Q: What surface of the target does the binder cover?

A: The target is an SCP domain-containing protein from Chengkuizengella, possibly just one domain of it. The binder, a 65-residue minibinder, covers a helical face rich in phenylalanine and glutamate, with an adjoining loop and short strand. Every structure and outcome here is computed, and none rests on a binding measurement.

Q: The target sequence is: MKKGDTLTSKKSSFQQYQYIQSDTYIPDEFEFEVFFLTNEQRVSNKLTPLTLNANISNVANIKSKDMLINQYFDHTSPTYGSPFDMMKSFGLNYRAAAENIAAGQNTPAKVVNGWMNSSGHRANILSSSYTQIGVGYYYGSNSNYRHYWTQQFLTPFSS

The binder starts as: MRRVTYTMLLGEEEDENGRRRQLLLFIREEVDDDGRRRRYSYLSLVETDENGNTTWTLLEKTYEE

The two are predicted to dock like this:
């Protein structure tokens, strides 16, 4: 062997980024699938797809958990108030916002299909008033519906 | 049915203001009782602002059997 050991530090963007990427928000698989299916509906209706926002998803997840833990199904929380009160108290800013909730459906496809078959829920999904979405899912076997789903839509104030 | 979900980082850049842009695949693999495999891959642009807030924008979906 004519050559001594040469250590080549090669940076593969694929492998290196996998090992050092610890702070990236990764959505829950059901929450991500609801986000995807919602955007499929929007694109099919010639609308711009929404951007998933981790901060909105956090609030939506807390709403789903709140409905399960406190045994209610309503836009108004006994703890957090209206959806708009809740979003504001968690630091979300917006010039337009909306919420869809569901309980009992055990798959993302069922919940999105259910919303699309309800005129009020469908209007929120197909609105041109929003640019961002968050999705919350919470499961608990000790509850009336077990599966709780929240979609929150907003357009932030322009910076 | 057996289901596995994972992510793959394809590329990353960070600007001088601390804003980060990543290309990520969100992958769901399913194996049904007949042993047939299905793979759903969702390519996304993932952006993190200078305050740490993260957004996901879908770019492409692929399906394989």
């Amino acid at each position: 062997m004519k050559k001594g050991d040469t250590l080549t530090s090669k940076k593969s963007s694929f492998q290196q980024y996998q090992y050092i990427q610890s702070d990236t928000y990764i959505p829950d698989e059901f929450e991500f699938e609801v986000f995807f299916l919602t955007n499929e509906q929007r694109v099919s209706n010639k609308l711009t797809p929404l951007t998933l926002n981790a901060n909105i998803s956090n609030v939506a997840n807390i709403k789903s958990k709140d409905m399960l833990i406190n045994q209610y199904f309503d836009h108004t929380s006994p703890t957090y108030g209206s959806p708009f009160d809740m979003m504001k108290s968690f630091g979300l800013n917006y010039r337009a916002a909306a919420e869809n909730i569901a309980a009992g459906q055990n798959t993302p496809a069922k919940v999105v299909n259910g919303w699309m078959n309800s005129s009020g829920h469908r209007a929120n999904i197909l609105s041109s008033s929003y640019t961002q979405i968050g999705v919350g899912y919470y499961y608990g076997s000790n509850s009336n519906y077990r599966h709780y789903w929240t979609q929150q839509f907003l357009t932030p104030f322009s910076s | 049915m057996r289901r596995v979900t994972y992510t793959m980082l394809l590329g990353e850049e960070e600007d001088e203001n601390g804003r980060r842009r990543q290309l990520l695949l969100f992958i769901r693999e399913e194996v049904d009782d007949d042993g047939r495999r299905r793979r759903y891959s969702y390519l996304s642009l993932v952006e993190t602002d200078e305050n740490g807030n993260t957004t996901w924008t879908l770019l492409e979906k692929t399906y394989e059997e």

Each variant is compared with the parent sequence, the best design up to that point. What happens to predicted affinity when the binder takes phenylalanine 26 to isoleucine and threonine 55 to asparagine?

A: It falls sharply. In the parent, Phe26 rests against target Phe32, and Thr55 against target Thr51 and Asn53. The variant has no reliable modelled placement, so neither mutation can be singled out. The starting sequence stays.

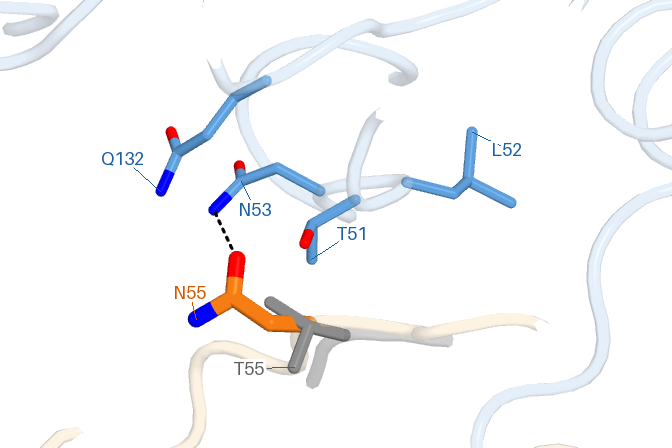
Binder threonine 55 to asparagine near target Thr51, Leu52 and Asn53, with the old side chain gray, the new one orange and the target's residues blue. Only one of the repeated predictions is pictured each time, with dashes for its possible hydrogen bonds; the text counts only contacts that most of the models share.

Q: Should phenylalanine 26 to glutamine with glutamate 50 to aspartate be avoided?

A: Yes, predicted binding drops, and the pair is discarded. Binder Gln26 only grazes target Ile26 and Phe32, and the binder shifts. Its loop position 50 has no stable contact either way, so trading an aromatic ring for a polar amide is the likelier cause.

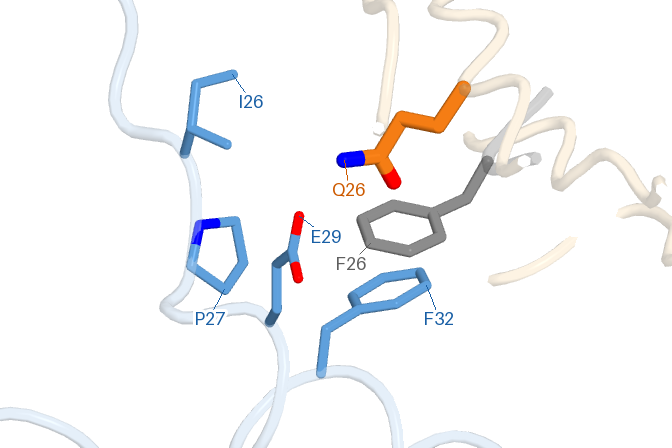
Binder phenylalanine 26 to glutamine near target Ile26, Pro27 and Phe32.

Q: Is there any binding benefit from leucine 9 to valine with tyrosine 42 to isoleucine?

A: None. The pair is a large predicted liability and is left behind. Binder Leu9 lies against target Tyr17, whereas the shorter valine merely brushes target Tyr19 and Thr24. Binder Tyr42 spans target Phe32 and Phe36, but isoleucine reaches only Phe36. Both smaller side chains may cover too little surface.

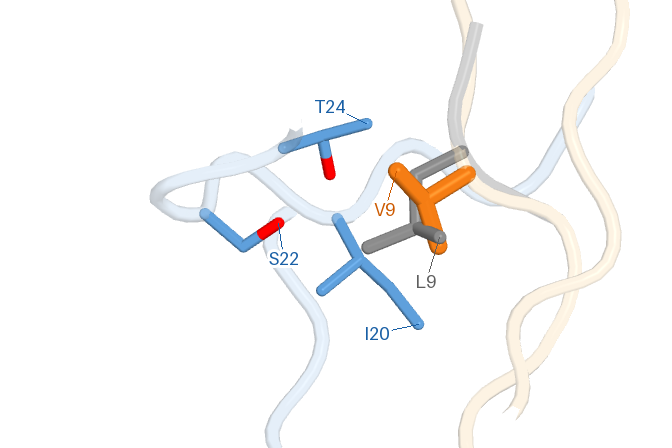
Binder leucine 9 to valine near target Ile20, Ser22 and Thr24, with the old binder laid onto the new pose.

Q: Does the variant with glutamine 22 to arginine and leucine 58 to phenylalanine lose or gain affinity?

A: It loses a great deal of predicted affinity, so the parent stands. Binder Gln22's hydrogen bond to target Thr24 dwindles to a glancing contact. Binder Leu58 nestles among target Phe32, Phe35 and Phe36, but phenylalanine ends up against target Pro49 as the binder moves. The ring may be too bulky for that cluster.

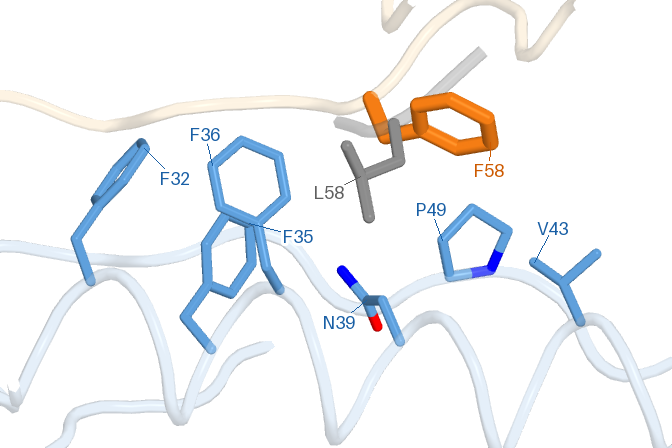
Binder leucine 58 to phenylalanine near target Phe32, Phe35, Phe36 and Pro49.

Q: Weaker or stronger: the binder with leucine 10 to phenylalanine and phenylalanine 26 to valine?

A: Much weaker, by prediction, and it is not kept. Binder Leu10 only skims target Ser13 and Phe14, while Phe26 supplies packing on target Phe32. Valine may be too short to replace the ring, but the variant finds no trustworthy placement to inspect.

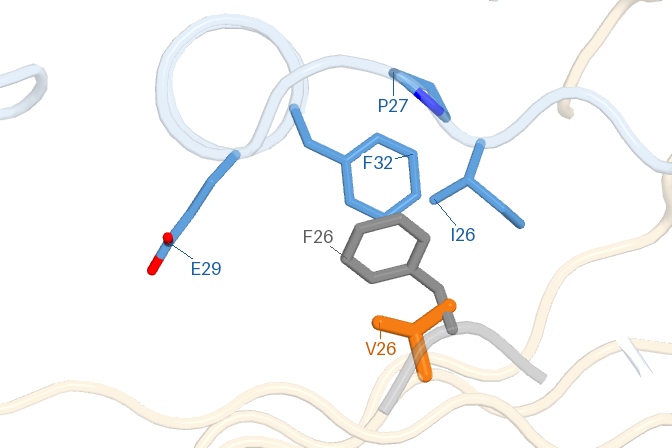
Binder phenylalanine 26 to valine near target Ile26, Pro27 and Phe32.

Q: How does affinity respond to threonine 54 to valine with tryptophan 56 to tyrosine?

A: Predicted affinity falls, and the parent remains. Binder Val54 preserves the packing on target Tyr25 and the backbone pairing with target Ala54. Binder Tyr56 keeps tryptophan's hydrogen bonds and its hold on target Pro27, Phe32 and Leu52, but trades target Ile26 for Tyr25. The smaller ring may seat the binder differently, since binder Tyr42 also leaves target Phe32.

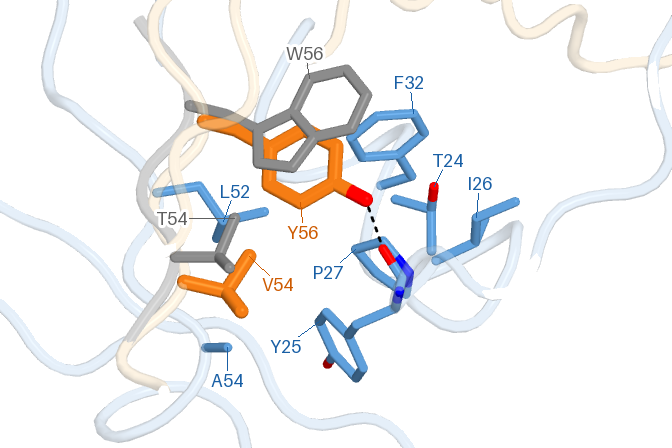
Binder tryptophan 56 to tyrosine and threonine 54 to valine near target Tyr25, Phe32, Leu52 and Ala54.

Q: Is arginine 20 to phenylalanine with threonine 55 to leucine a pair to avoid?

A: Yes, predicted binding drops steeply, and it is set aside. Binder Arg20 forms a salt bridge with target Asp23 that phenylalanine cannot make, and leucine adds bulk where Thr55 meets the target strand. Either could matter, as no dependable complex emerges.

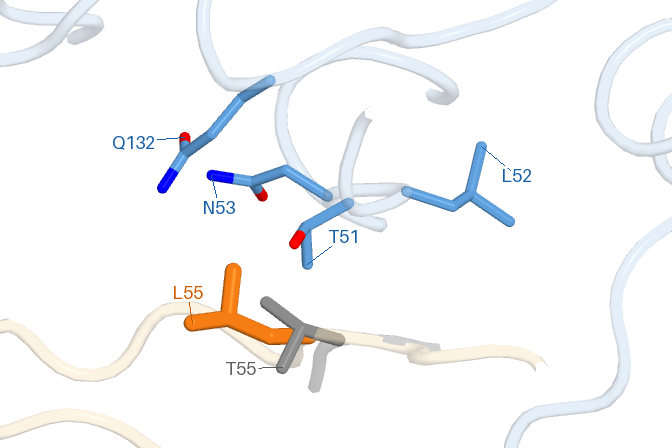
Binder threonine 55 to leucine near target Thr51, Leu52 and Asn53.

Q: Does binding benefit from glycine 11 to aspartate with tryptophan 56 to leucine?

A: No predicted benefit and no real harm, so the parent is retained. Binder position 11 makes no lasting contact either way. Leu56 loses tryptophan's hydrogen bond to the target Tyr25 backbone, but still meets target Pro27, Phe32 and Leu52 and adds Phe35. Binder Leu24, Phe26 and Val46 gain packing on the target loop, which may compensate.

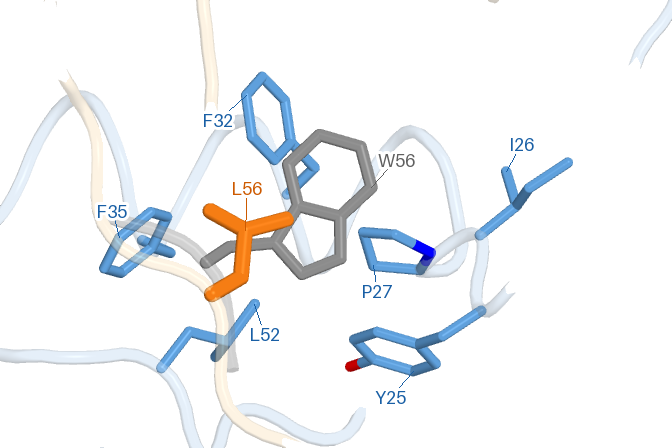
Binder tryptophan 56 to leucine near target Pro27, Phe32, Phe35 and Leu52.

Q: With arginine 3 to tyrosine and asparagine 53 to aspartate, is affinity lost or gained?

A: The predicted loss is large, and neither mutation goes forward. In the parent, binder Arg3 pairs with target Glu29, and binder Asn53 hydrogen-bonds to the target's Asn53 and Asn55. The variant has no convincing placement. Removing a positive charge and adding a negative one plausibly suits this acidic surface poorly.

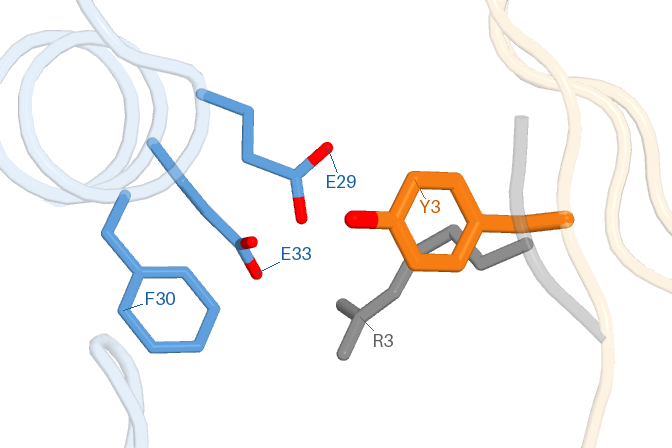
Binder arginine 3 to tyrosine near target Glu29, Phe30 and Glu33, with the variant laid onto the earlier design's pose.

Q: Is the binder weaker or stronger with valine 4 to arginine and methionine 8 to arginine?

A: Stronger in the prediction, and this becomes the parent sequence. The contacts don't explain it: binder Val4 has no stable partner, Met8 only brushes target Gln18, and neither arginine settles on the target. General attraction to the acidic face is one possibility.

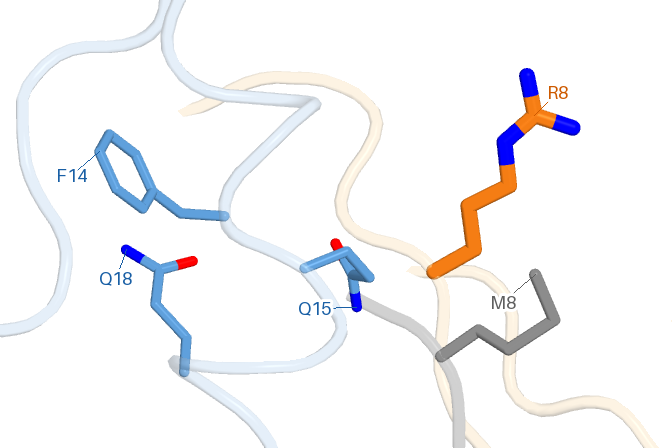
Binder methionine 8 to arginine near target Phe14, Gln15 and Gln18.

Q: What happens to affinity with threonine 7 to aspartate and glutamate 12 to glutamine?

A: It is predicted to fall sharply, so the parent holds. Binder Thr7 sits against target Ile26, whereas aspartate only skims target Tyr19. Binder Gln12 adds just a faint touch on target Gln21. The binder shifts, its Tyr42 leaving target Phe32 and its Lys61 leaving target Phe36. A new carboxylate near the acidic face may be unwelcome.

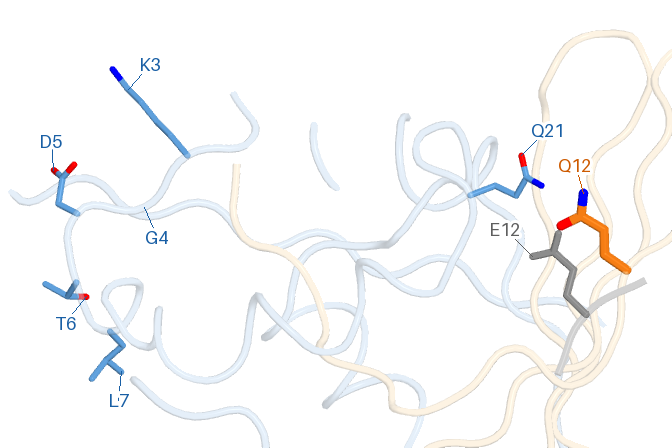
Binder glutamate 12 to glutamine near target Thr6, Leu7 and Gln21.

Q: Should arginine 8 to methionine with tryptophan 56 to tyrosine be avoided?

A: Yes, modelled binding drops, and the parent is unchanged. Binder position 8 has no stable contact in either form. Tyr56 again gives up target Ile26, and binder Tyr42 again leaves target Phe32. The repetition casts suspicion on tyrosine, though undoing an arginine could contribute.

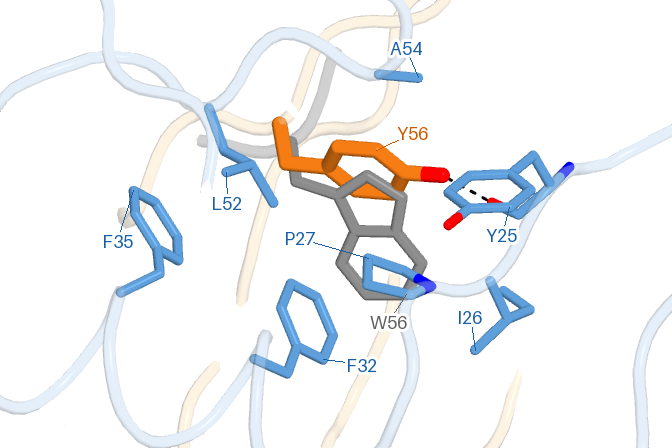
Binder tryptophan 56 to tyrosine near target Ile26, Pro27, Phe32 and Leu52.

Q: Any benefit from leucine 9 to tyrosine with glutamine 22 to aspartate?

A: None. It is a severe predicted liability and is dropped. Binder Leu9, which in this parent only grazes target Ser12 and Gln15, gives way to a ring lying on target Gln16 and Ile20. Binder position 22 hardly reaches target Thr24 in either form. These contacts don't explain the loss, though the binder moves and carries more negative charge.

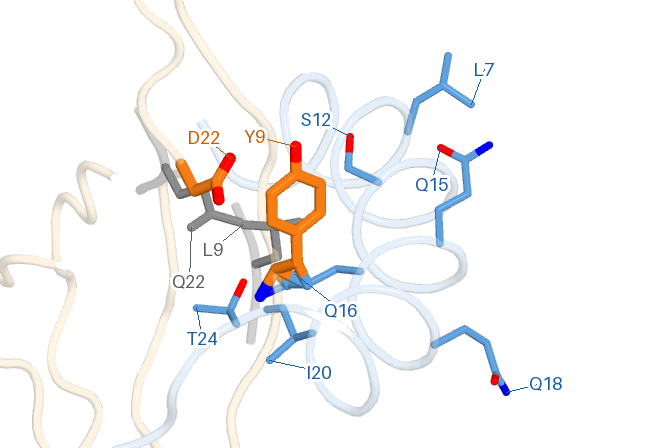
Binder leucine 9 to tyrosine and glutamine 22 to aspartate near target Gln16, Ile20 and Thr24.

Q: Does arginine 8 to leucine with phenylalanine 26 to methionine lose or gain affinity against the parent?

A: It loses heavily in the prediction and is not adopted. Binder Leu8 brushes target Gln18 and Ile20, where arginine has no fixed partner. Met26 still meets target Phe32, while binder Trp56 loses its bond to the target Tyr25 backbone. A flexible chain may be a poor substitute for the ring, or the lost charge may matter.

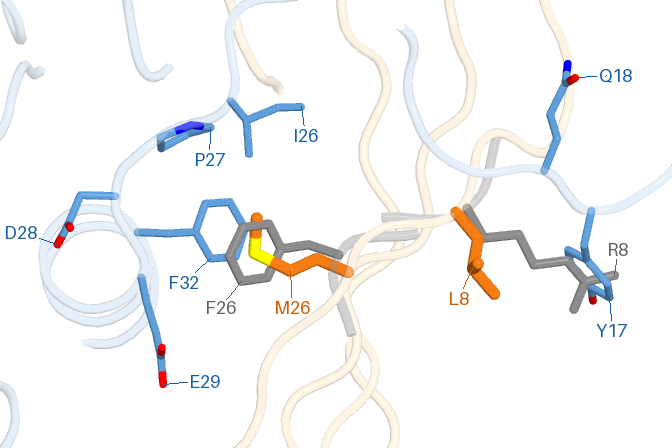
Binder phenylalanine 26 to methionine and arginine 8 to leucine near target Gln18, Ile26 and Phe32.

Q: Weaker or stronger: threonine 7 to arginine with glycine 11 to isoleucine?

A: Stronger, as modelled, making it the new parent sequence. Binder position 7 gives up target Ile26, and neither new side chain holds a stable contact. The binder shifts so that its Tyr6 lies on target Glu29 and Phe30 and hydrogen-bonds to Glu33, although its Thr5, Tyr42 and Thr54 lose some packing. The benefit seems indirect. Isoleucine favors strands more than glycine does, and arginine adds positive charge.

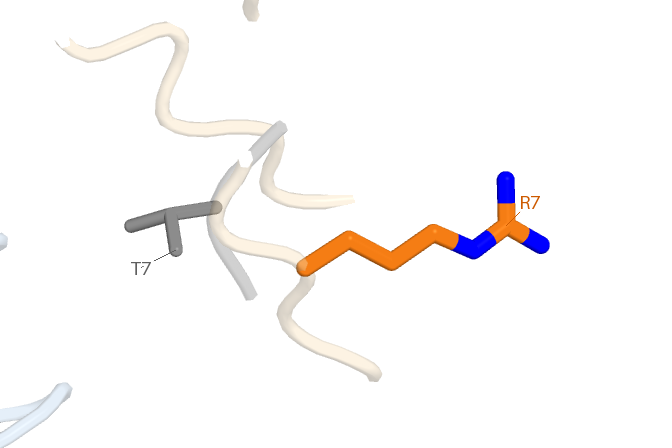
Binder threonine 7 to arginine, with the old binder laid onto the new pose and no target residue close enough to draw.

Q: What do serine 44 to asparagine and threonine 57 to lysine do to affinity?

A: Predicted affinity falls a long way, and the parent stays. Binder position 44 only grazes the target's phenylalanines in either form. Binder Thr57 hydrogen-bonds to target Thr51, whereas lysine just leans on it. The binder shifts and its Tyr6 loses its hold on the target helix, which may explain the decline.

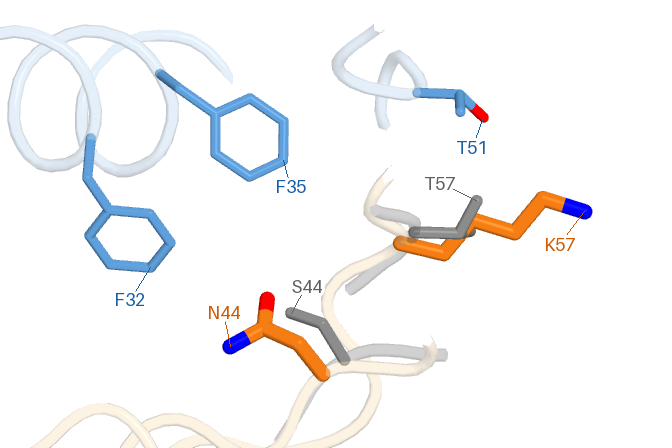
Binder serine 44 to asparagine and threonine 57 to lysine near target Phe32, Phe35 and Thr51, with the old binder laid onto the new pose.

Q: Which design is best overall?

A: The one carrying valine 4 to arginine, threonine 7 to arginine, methionine 8 to arginine and glycine 11 to isoleucine: MRRRTYRRLLIEEEDENGRRRQLLLFIREEVDDDGRRRRYSYLSLVETDENGNTTWTLLEKTYEE

It is predicted to bind far better than the start, with a confidently modelled interface. All its mutations lie in the first strand. In this complex, binder Arg4 rests on target Thr107, while Arg8 forms a salt bridge with target Glu29, bonds to the Pro27 backbone and lies against Phe32. Neither arginine shows these contacts when first introduced.

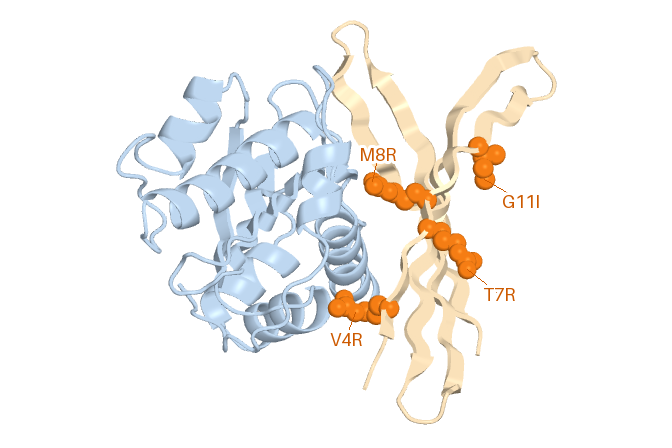
The whole final complex, with the target pale blue, the binder pale orange and side chains that differ from the start as orange spheres.

Q: What does this target want from a binder?

A: The predictions favor hydrophobic cover over target Phe32 and Phe36, supplied by binder Leu24, Phe26, Tyr42, Trp56 and Leu58. They favor phenylalanine at 26 and tryptophan at 56, where leucine appears tolerated. Binder positions 54 and 56 pair their backbones with target Ala54 and Leu52, supported by the small polar Asn53, Thr55 and Thr57 of the binder.

Around that core, they favor well-placed positive charge: binder Arg8, Arg28 and Lys61 meet target Glu29, Glu33 and Glu40, with hydrogen bonds from binder Tyr6 and Tyr42. They disfavor new acids at binder positions 7, 22 and 53, replacing Phe26, tyrosine at 56, and larger side chains at 55, 57 and 58. Since the mutations come in pairs, each single-position preference remains an inference.